# Mutating a nanobody against a UPF0235 protein

The target is the UPF0235 protein SAMN05421760_101452 from Gammaproteobacteria, possibly one domain of it. Its site combines a strand, helices and loops.

Target sequence: MSFYQWRGDVLTLSCHIQPKSSRNEIVGLYDDSVKIRITAPPVDGKANAHLIKILAKLFGVSKSAVTITSGESGRKKVVRIEDPGKLPELLNIERT

Starting nanobody, 112 residues: EVQLVESGGGLVQAGGSLRLSCVASGINPDLDRVAWYRQPPGNERDWVATIVDDLLQYADSVKGRFTVSRDNAKNTLYLQMNSLEPEDTATYYCWDYNKRIWGQGTLVTVSS

The predicted pose of the binder on its target:
């Protein structure tokens, strides 16, 4: 079971997002996704923009390299990250 | 050069609380990507909690009992430890992922 997949230099993450939290936090793995708490409210794309900003910084890429490819209006999201500059200590992602 | 110095360890009874501090000093003492680890007697260092930028993560064994935080104005990383158990007995270290340095450690002993 894995919350991530590589296709060449592109990383895909399966995420479960909990918005309007008191802090940003990697909560853990749930089935085949990583649960992430974020502080942003769940309105008008603010949660998506905040998630993109967090992941871009975490993986050392520009925001344009981070795309939500599925679940833009839901809590379960698939995120595509192009050519990550670094792999975050928090997620223990290995390159295969 | 940067140094990390932990403090706040000691002897505490089970159910008690301690707050550990890790103070960074030297040139560019930022604590942007940092963690707490612990080494129980006779064992390897185990990960405890991490702050990377503003994103937190905890080991399952400490969730709900430990809180990691930092004060960038004081260049200090904190670990608030509540509901301590004898299994929490260890030397606690701070680790900086960017600078790849460890602190000297502070011993926590939890007695029953």

All structures and outcomes here are computed predictions, untested by experiment. Numbering runs sequentially along each chain, without an antibody scheme. Residues belong to the binder unless marked as the target's.

## Trial 1: K99A

Problem: The starting design has no reliable pose, so the contacts of K99, in CDR3, are unknown. Does K99A bind more tightly or more loosely?

Solution: More loosely, by prediction. The pose stays uncertain and offers no explanation.

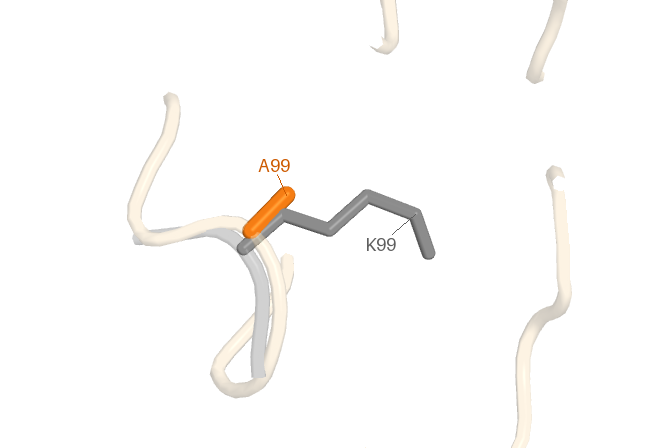
K99A, with the old side chain gray and the new one orange; target residues, blue in close-ups, are too distant to draw. In every panel, a dashed line is a polar contact in that particular model; the text follows the consensus of the predictions, so the two can differ.

## Trial 2: L55Y

Problem: Imagine the starting design with L55Y, at a CDR2 position whose partners are unknown. How would affinity compare?

Solution: Predicted affinity is lower. Neither version docks convincingly, so the cause is unclear.

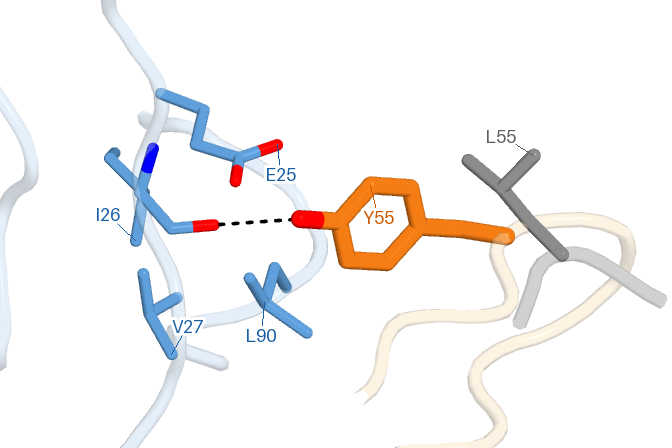
L55Y with target E25, I26, V27 and L90, the old binder overlaid on the new pose.

## Trial 3: Y97M

Problem: Y97M replaces a CDR3 tyrosine with no established contacts. Does it hurt or help?

Solution: It hurts predicted binding, again with no dependable structure to interpret.

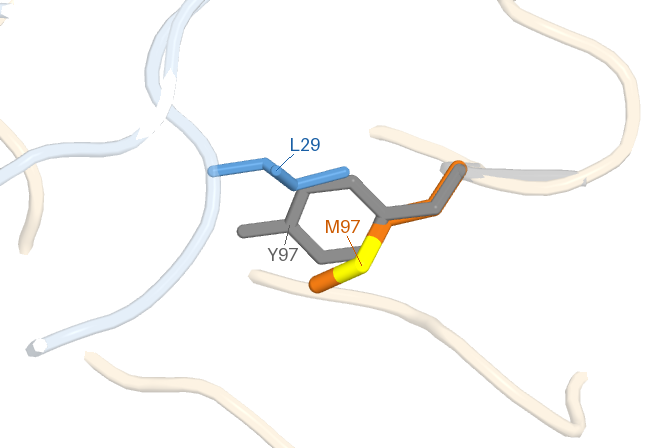
Y97M with target L29, the old binder overlaid on the new pose.

## Trial 4: D54Q

Problem: Evaluate D54Q, which neutralizes a CDR2 aspartate with unknown partners: better binder, worse or equivalent?

Solution: Worse, as modelled, and the pose remains unsettled. The starting design stays.

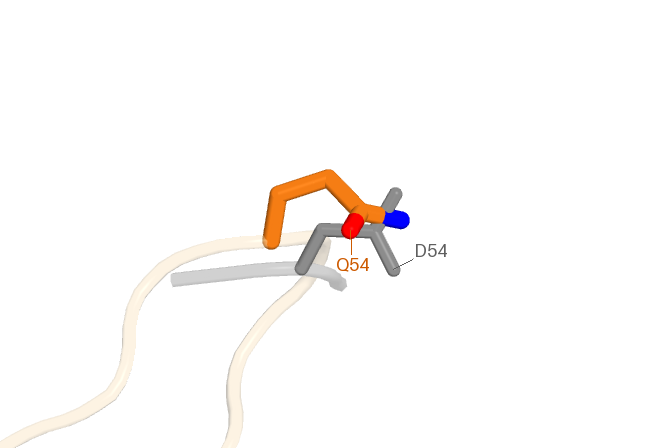
D54Q, with no target residue near enough to draw.

## Trial 5: R33Y

Problem: R33, in CDR1, has no assignable contacts. Does R33Y raise, lower or preserve binding?

Solution: It greatly raises predicted binding and gives the best design so far. A defined pose appears, with Y33 lying against target L58 and K86 and hydrogen-bonding to the target L58 backbone. A neutral ring tipped with a hydroxyl probably suits this lysine-flanked patch better than positive arginine.

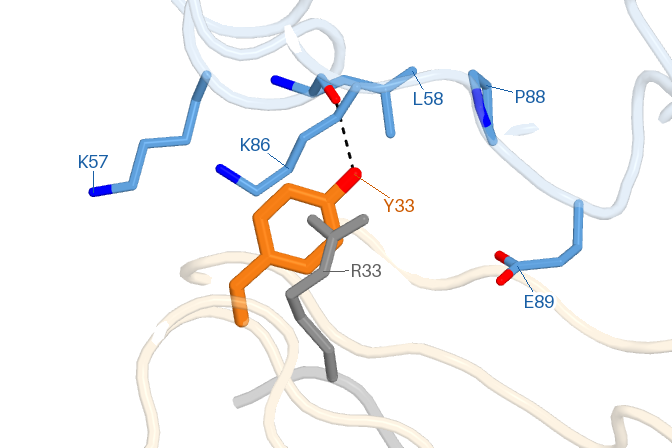
R33Y with target K57, L58, K86, P88 and E89.

## Trial 6: V52W

Problem: V52, in CDR2, rests against target K57. Does V52W bind more tightly or more loosely than the best design so far?

Solution: Far more loosely, by prediction, and the pose becomes uncertain. Tryptophan may be too bulky here.

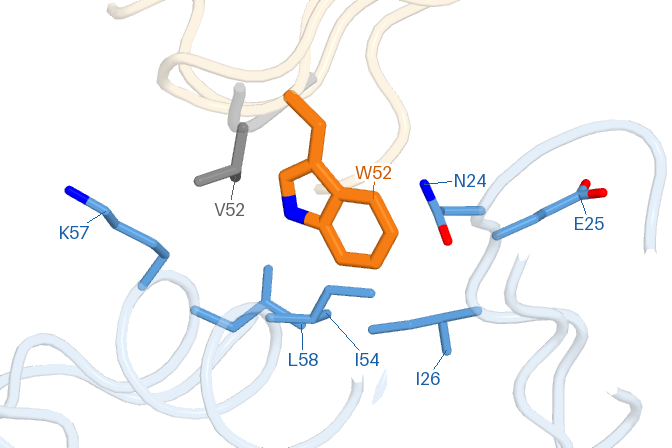
V52W with target I26, I54, K57 and L58.

## Trial 7: Y33K+L56D+Y97W

Problem: Y33 touches target L58 and K86, and Y97 hydrogen-bonds to target E89. L56, in CDR2, touches target R23 and E25 while pairing backbones with target N24 and I26. How would affinity compare with Y33K+L56D+Y97W?

Solution: Predicted affinity is much lower, with no reliable pose. K33 and D56 may both meet like charges, but no mutation is isolated.

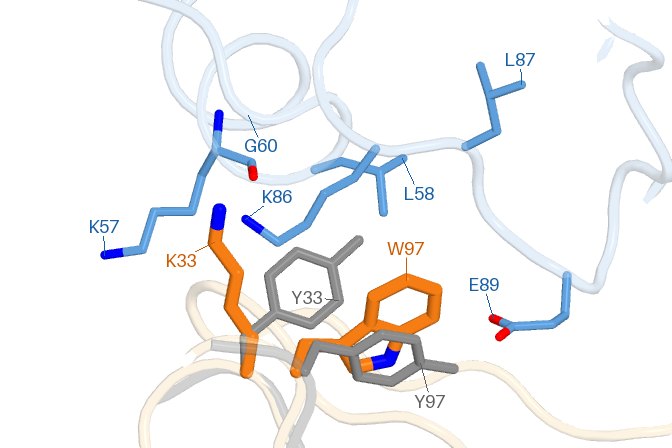
Y33K+Y97W overlaid on the earlier pose, with target K57, L58, K86 and E89.

## Trial 8: T50K

Problem: T50, in CDR2, grazes target E89. Say whether T50K hurts or helps.

Solution: It badly hurts predicted binding, and docking becomes uncertain. Despite the nearby acid, a long lysine may not fit.

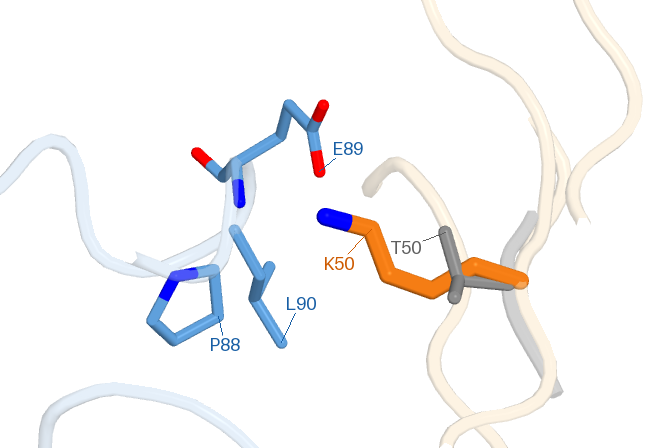
T50K overlaid on the earlier pose, with target P88, E89 and L90.

## Trial 9: N98S

Problem: N98, in CDR3, hydrogen-bonds to target K86. Evaluate N98S: better, worse or equivalent?

Solution: A far worse binder, as modelled. S98 makes no lasting contact, perhaps because serine is too short to keep that bond.

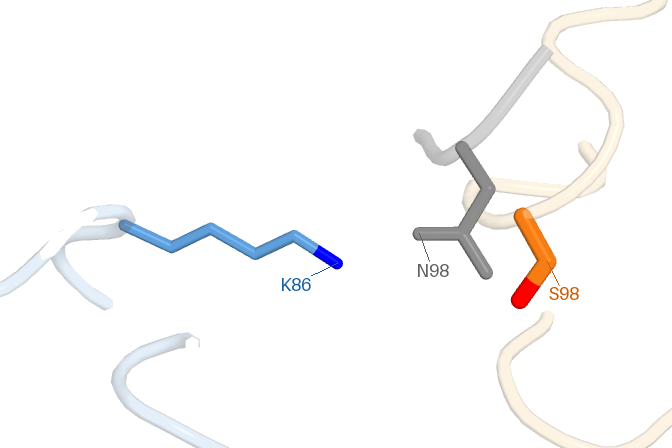
N98S with target K86.

## Trial 10: L55Y

Problem: With Y33 present, L55 nestles among target N24, E25, I26, I54 and L58. Does L55Y now raise, lower or preserve binding?

Solution: It sharply lowers predicted binding and leaves no trustworthy pose. This partly hydrophobic hollow probably fits leucine better than a large, rigid ring.

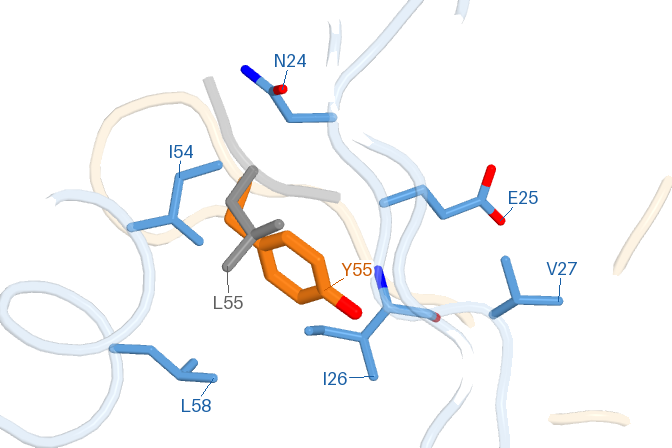
L55Y overlaid on the earlier pose, with target N24, I26, I54 and L58.

## Trial 11: Y58W

Problem: Y58, in CDR2, brushes target E25 and L90. Does Y58W bind more tightly or more loosely?

Solution: Much more loosely, by prediction, with no settled pose. Such light contacts do not explain so large a loss.

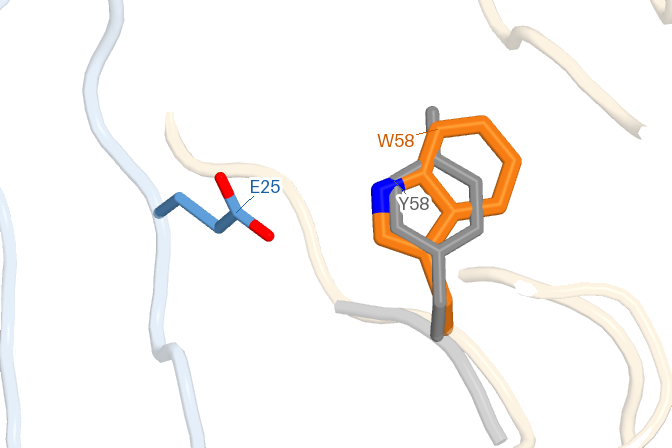
Y58W with target E25.

## Trial 12: Y33N

Problem: Imagine Y33N, replacing the ring that meets target L58 and K86. How would affinity compare?

Solution: Computed affinity is far lower, and the pose is unreliable. Asparagine is also neutral, so tyrosine's advantage likely involves its reach and packing surface, beyond removing arginine's charge.

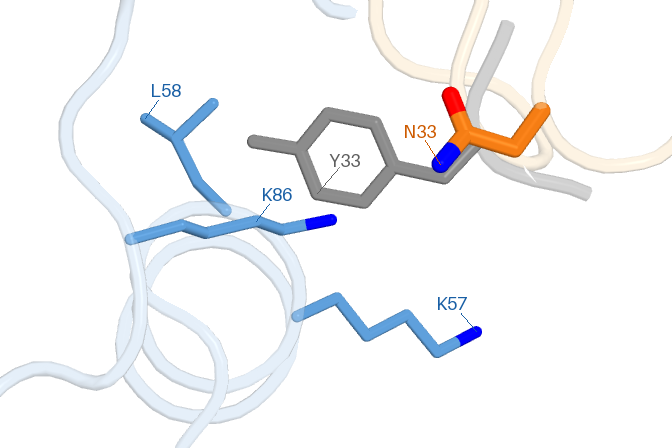
Y33N with target K57, L58 and K86.

## Trial 13: D32P+Y58R+Y97G

Problem: D32, in CDR1, forms a salt bridge with target K57, Y58 skims target E25 and L90, and Y97 hydrogen-bonds to target E89. Does D32P+Y58R+Y97G hurt or help?

Solution: It greatly hurts predicted binding. R58 gains a salt bridge with target E25, and T67 and V68 hydrogen-bond to target R23. However, P32 and G97 hold no contacts, and Y33 leaves target L58. Proline and glycine may reshape the loops, though the effects cannot be separated.

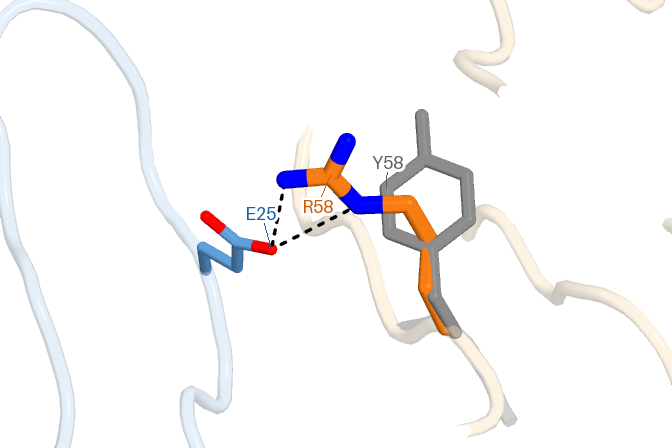
Y58R with target E25.

## Trial 14: V52D+D53Q+L55D

Problem: In CDR2, V52 and D53 lean on target K57, and L55 sits by target I26, I54 and L58. Evaluate V52D+D53Q+L55D: better, worse or equivalent?

Solution: Far worse, as modelled, with no convincing pose. Burying acids in place of hydrophobic side chains is a plausible cause, but individual contributions are unknown.

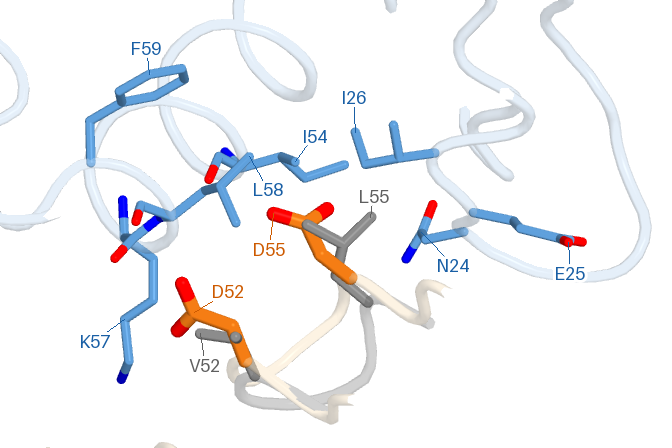
V52D+L55D overlaid on the earlier pose, with target I26, I54, K57 and L58.

## Trial 15: D30T

Problem: D30, in CDR1, has no persistent target contact. Does D30T raise, lower or preserve binding?

Solution: It raises predicted binding and joins R33Y in the best design so far. T30 has no stable partner either, so contacts do not explain the gain.

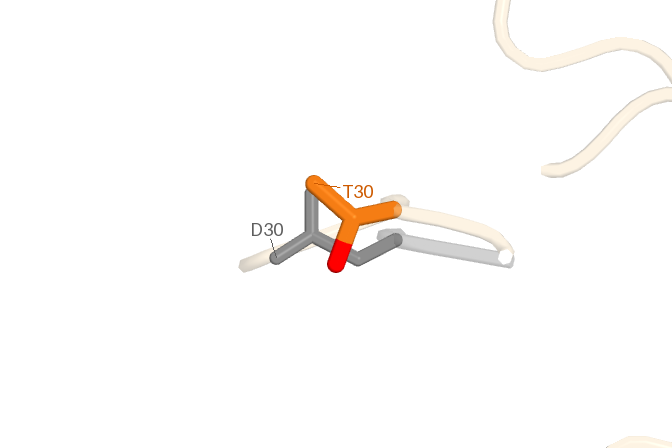
D30T, with no target residue near enough to draw.

## Trial 16: N28S+Y97D+R100K

Problem: N28 in CDR1 and R100 in CDR3 lack stable contacts, and Y97 now only grazes target K86 and E89. Does N28S+Y97D+R100K bind more tightly or more loosely?

Solution: More tightly, by prediction, and all three mutations carry forward. D97 forms a salt bridge and a backbone hydrogen bond with target K86, while framework Y37 settles against target E89. These gains may outweigh repulsion between K100 and target K86, although this trial alone credits no single mutation.

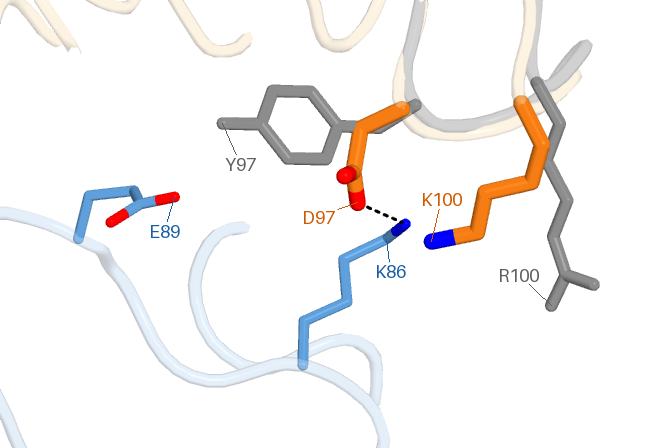
Y97D+R100K with target K86 and E89.

## Trial 17: D97Y

Problem: Imagine changing only D97, the salt-bridge partner of target K86. How would affinity compare with D97Y?

Solution: Predicted affinity is lower, so D97 stays. Tyrosine touches target K86 but lacks the salt bridge and backbone bond. This isolates a benefit of aspartate, probably its complementary charge.

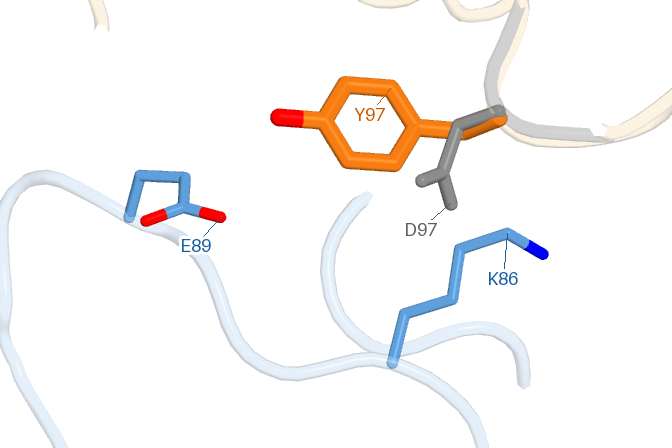
D97Y with target K86 and E89.

## Trial 18: L55F

Problem: L55 contacts target N24, E25, I26, I54 and L58. Say whether L55F hurts or helps.

Solution: It severely hurts predicted binding. F55 reaches target I38 and H50 but leaves target L58. V52 gains target I54, while L56 loses its packing on target R23 and E25, and D97 its backbone bond to target K86. The ring seems to shift the interface, suggesting that tyrosine's problem here also involves shape.

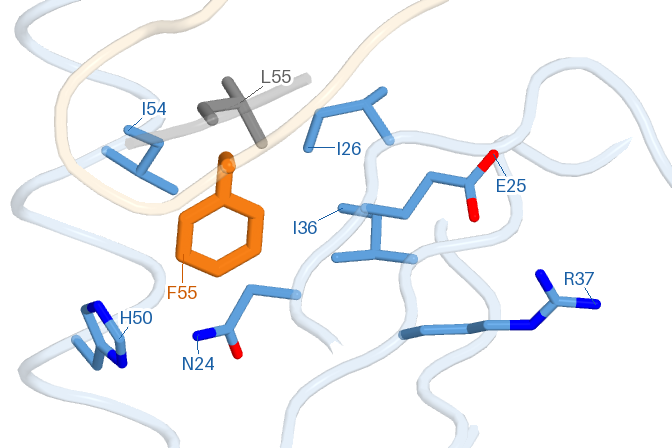
L55F with target N24, I26, H50 and I54.

## Trial 19: S28N+D53G+D97Y

Problem: S28 has no lasting contact, while D53 and D97 form salt bridges with target K57 and K86, respectively. Does S28N+D53G+D97Y raise, lower or preserve binding?

Solution: It lowers predicted binding. Both bridges disappear, as do N98's bond to target K86 and Y37's packing against target E89. D32 pairs with target K57 instead, apparently without making up the loss. D97Y is unfavorable alone, so the other mutations' roles remain uncertain.

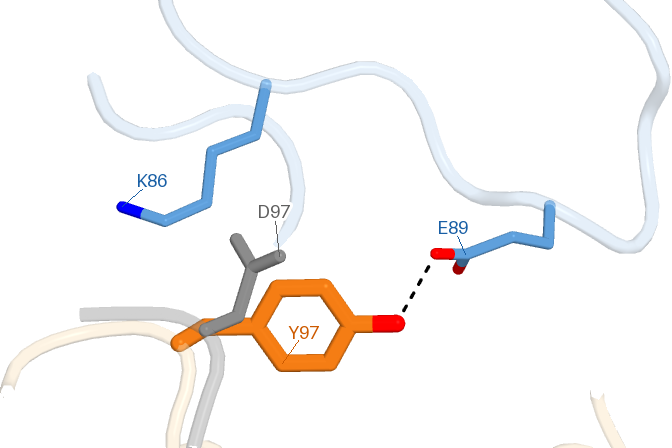
D97Y with target K86 and E89.

## What the target wants

The best design overall is N28S+D30T+R33Y+Y97D+R100K, from trial 16. It has a confidently modelled interface and is predicted to bind far better than the start.

Final sequence: EVQLVESGGGLVQAGGSLRLSCVASGISPTLDYVAWYRQPPGNERDWVATIVDDLLQYADSVKGRFTVSRDNAKNTLYLQMNSLEPEDTATYYCWDDNKKIWGQGTLVTVSS

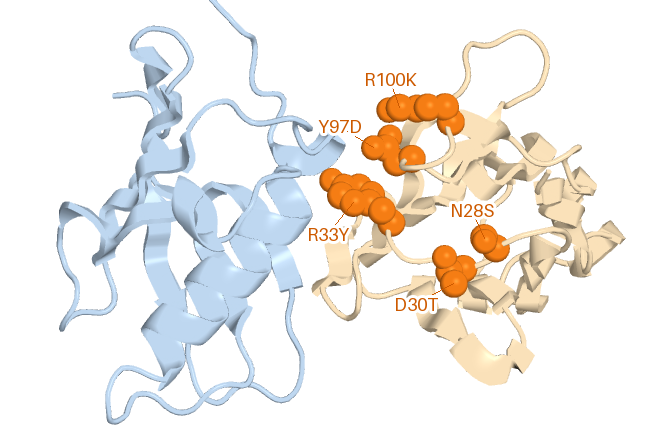
The final complex, with the target pale blue, the binder pale orange and the mutated side chains as orange spheres.

The predictions favor tyrosine at 33 against target L58 and K86, with aspartate at 97 and asparagine at 98 as polar partners for target K86. In CDR2, they favor compact hydrophobic residues: V52 against target K57, and L55 among target I26, I54 and L58. Threonine at 30 is preferred to aspartate for unclear reasons.

Other modelled contacts lack individual tests in this pose. L56 pairs backbones with target N24 and I26, D53 bridges to target K57, and framework Y37 and W47 meet target E89.

The predictions argue against lysine at 50, tryptophan at 52 or 58, aromatic rings at 55, and shortening Y33 to asparagine or N98 to serine. Acids at 52, 55 and 56 also look unfavorable, though they appear only in combined mutations.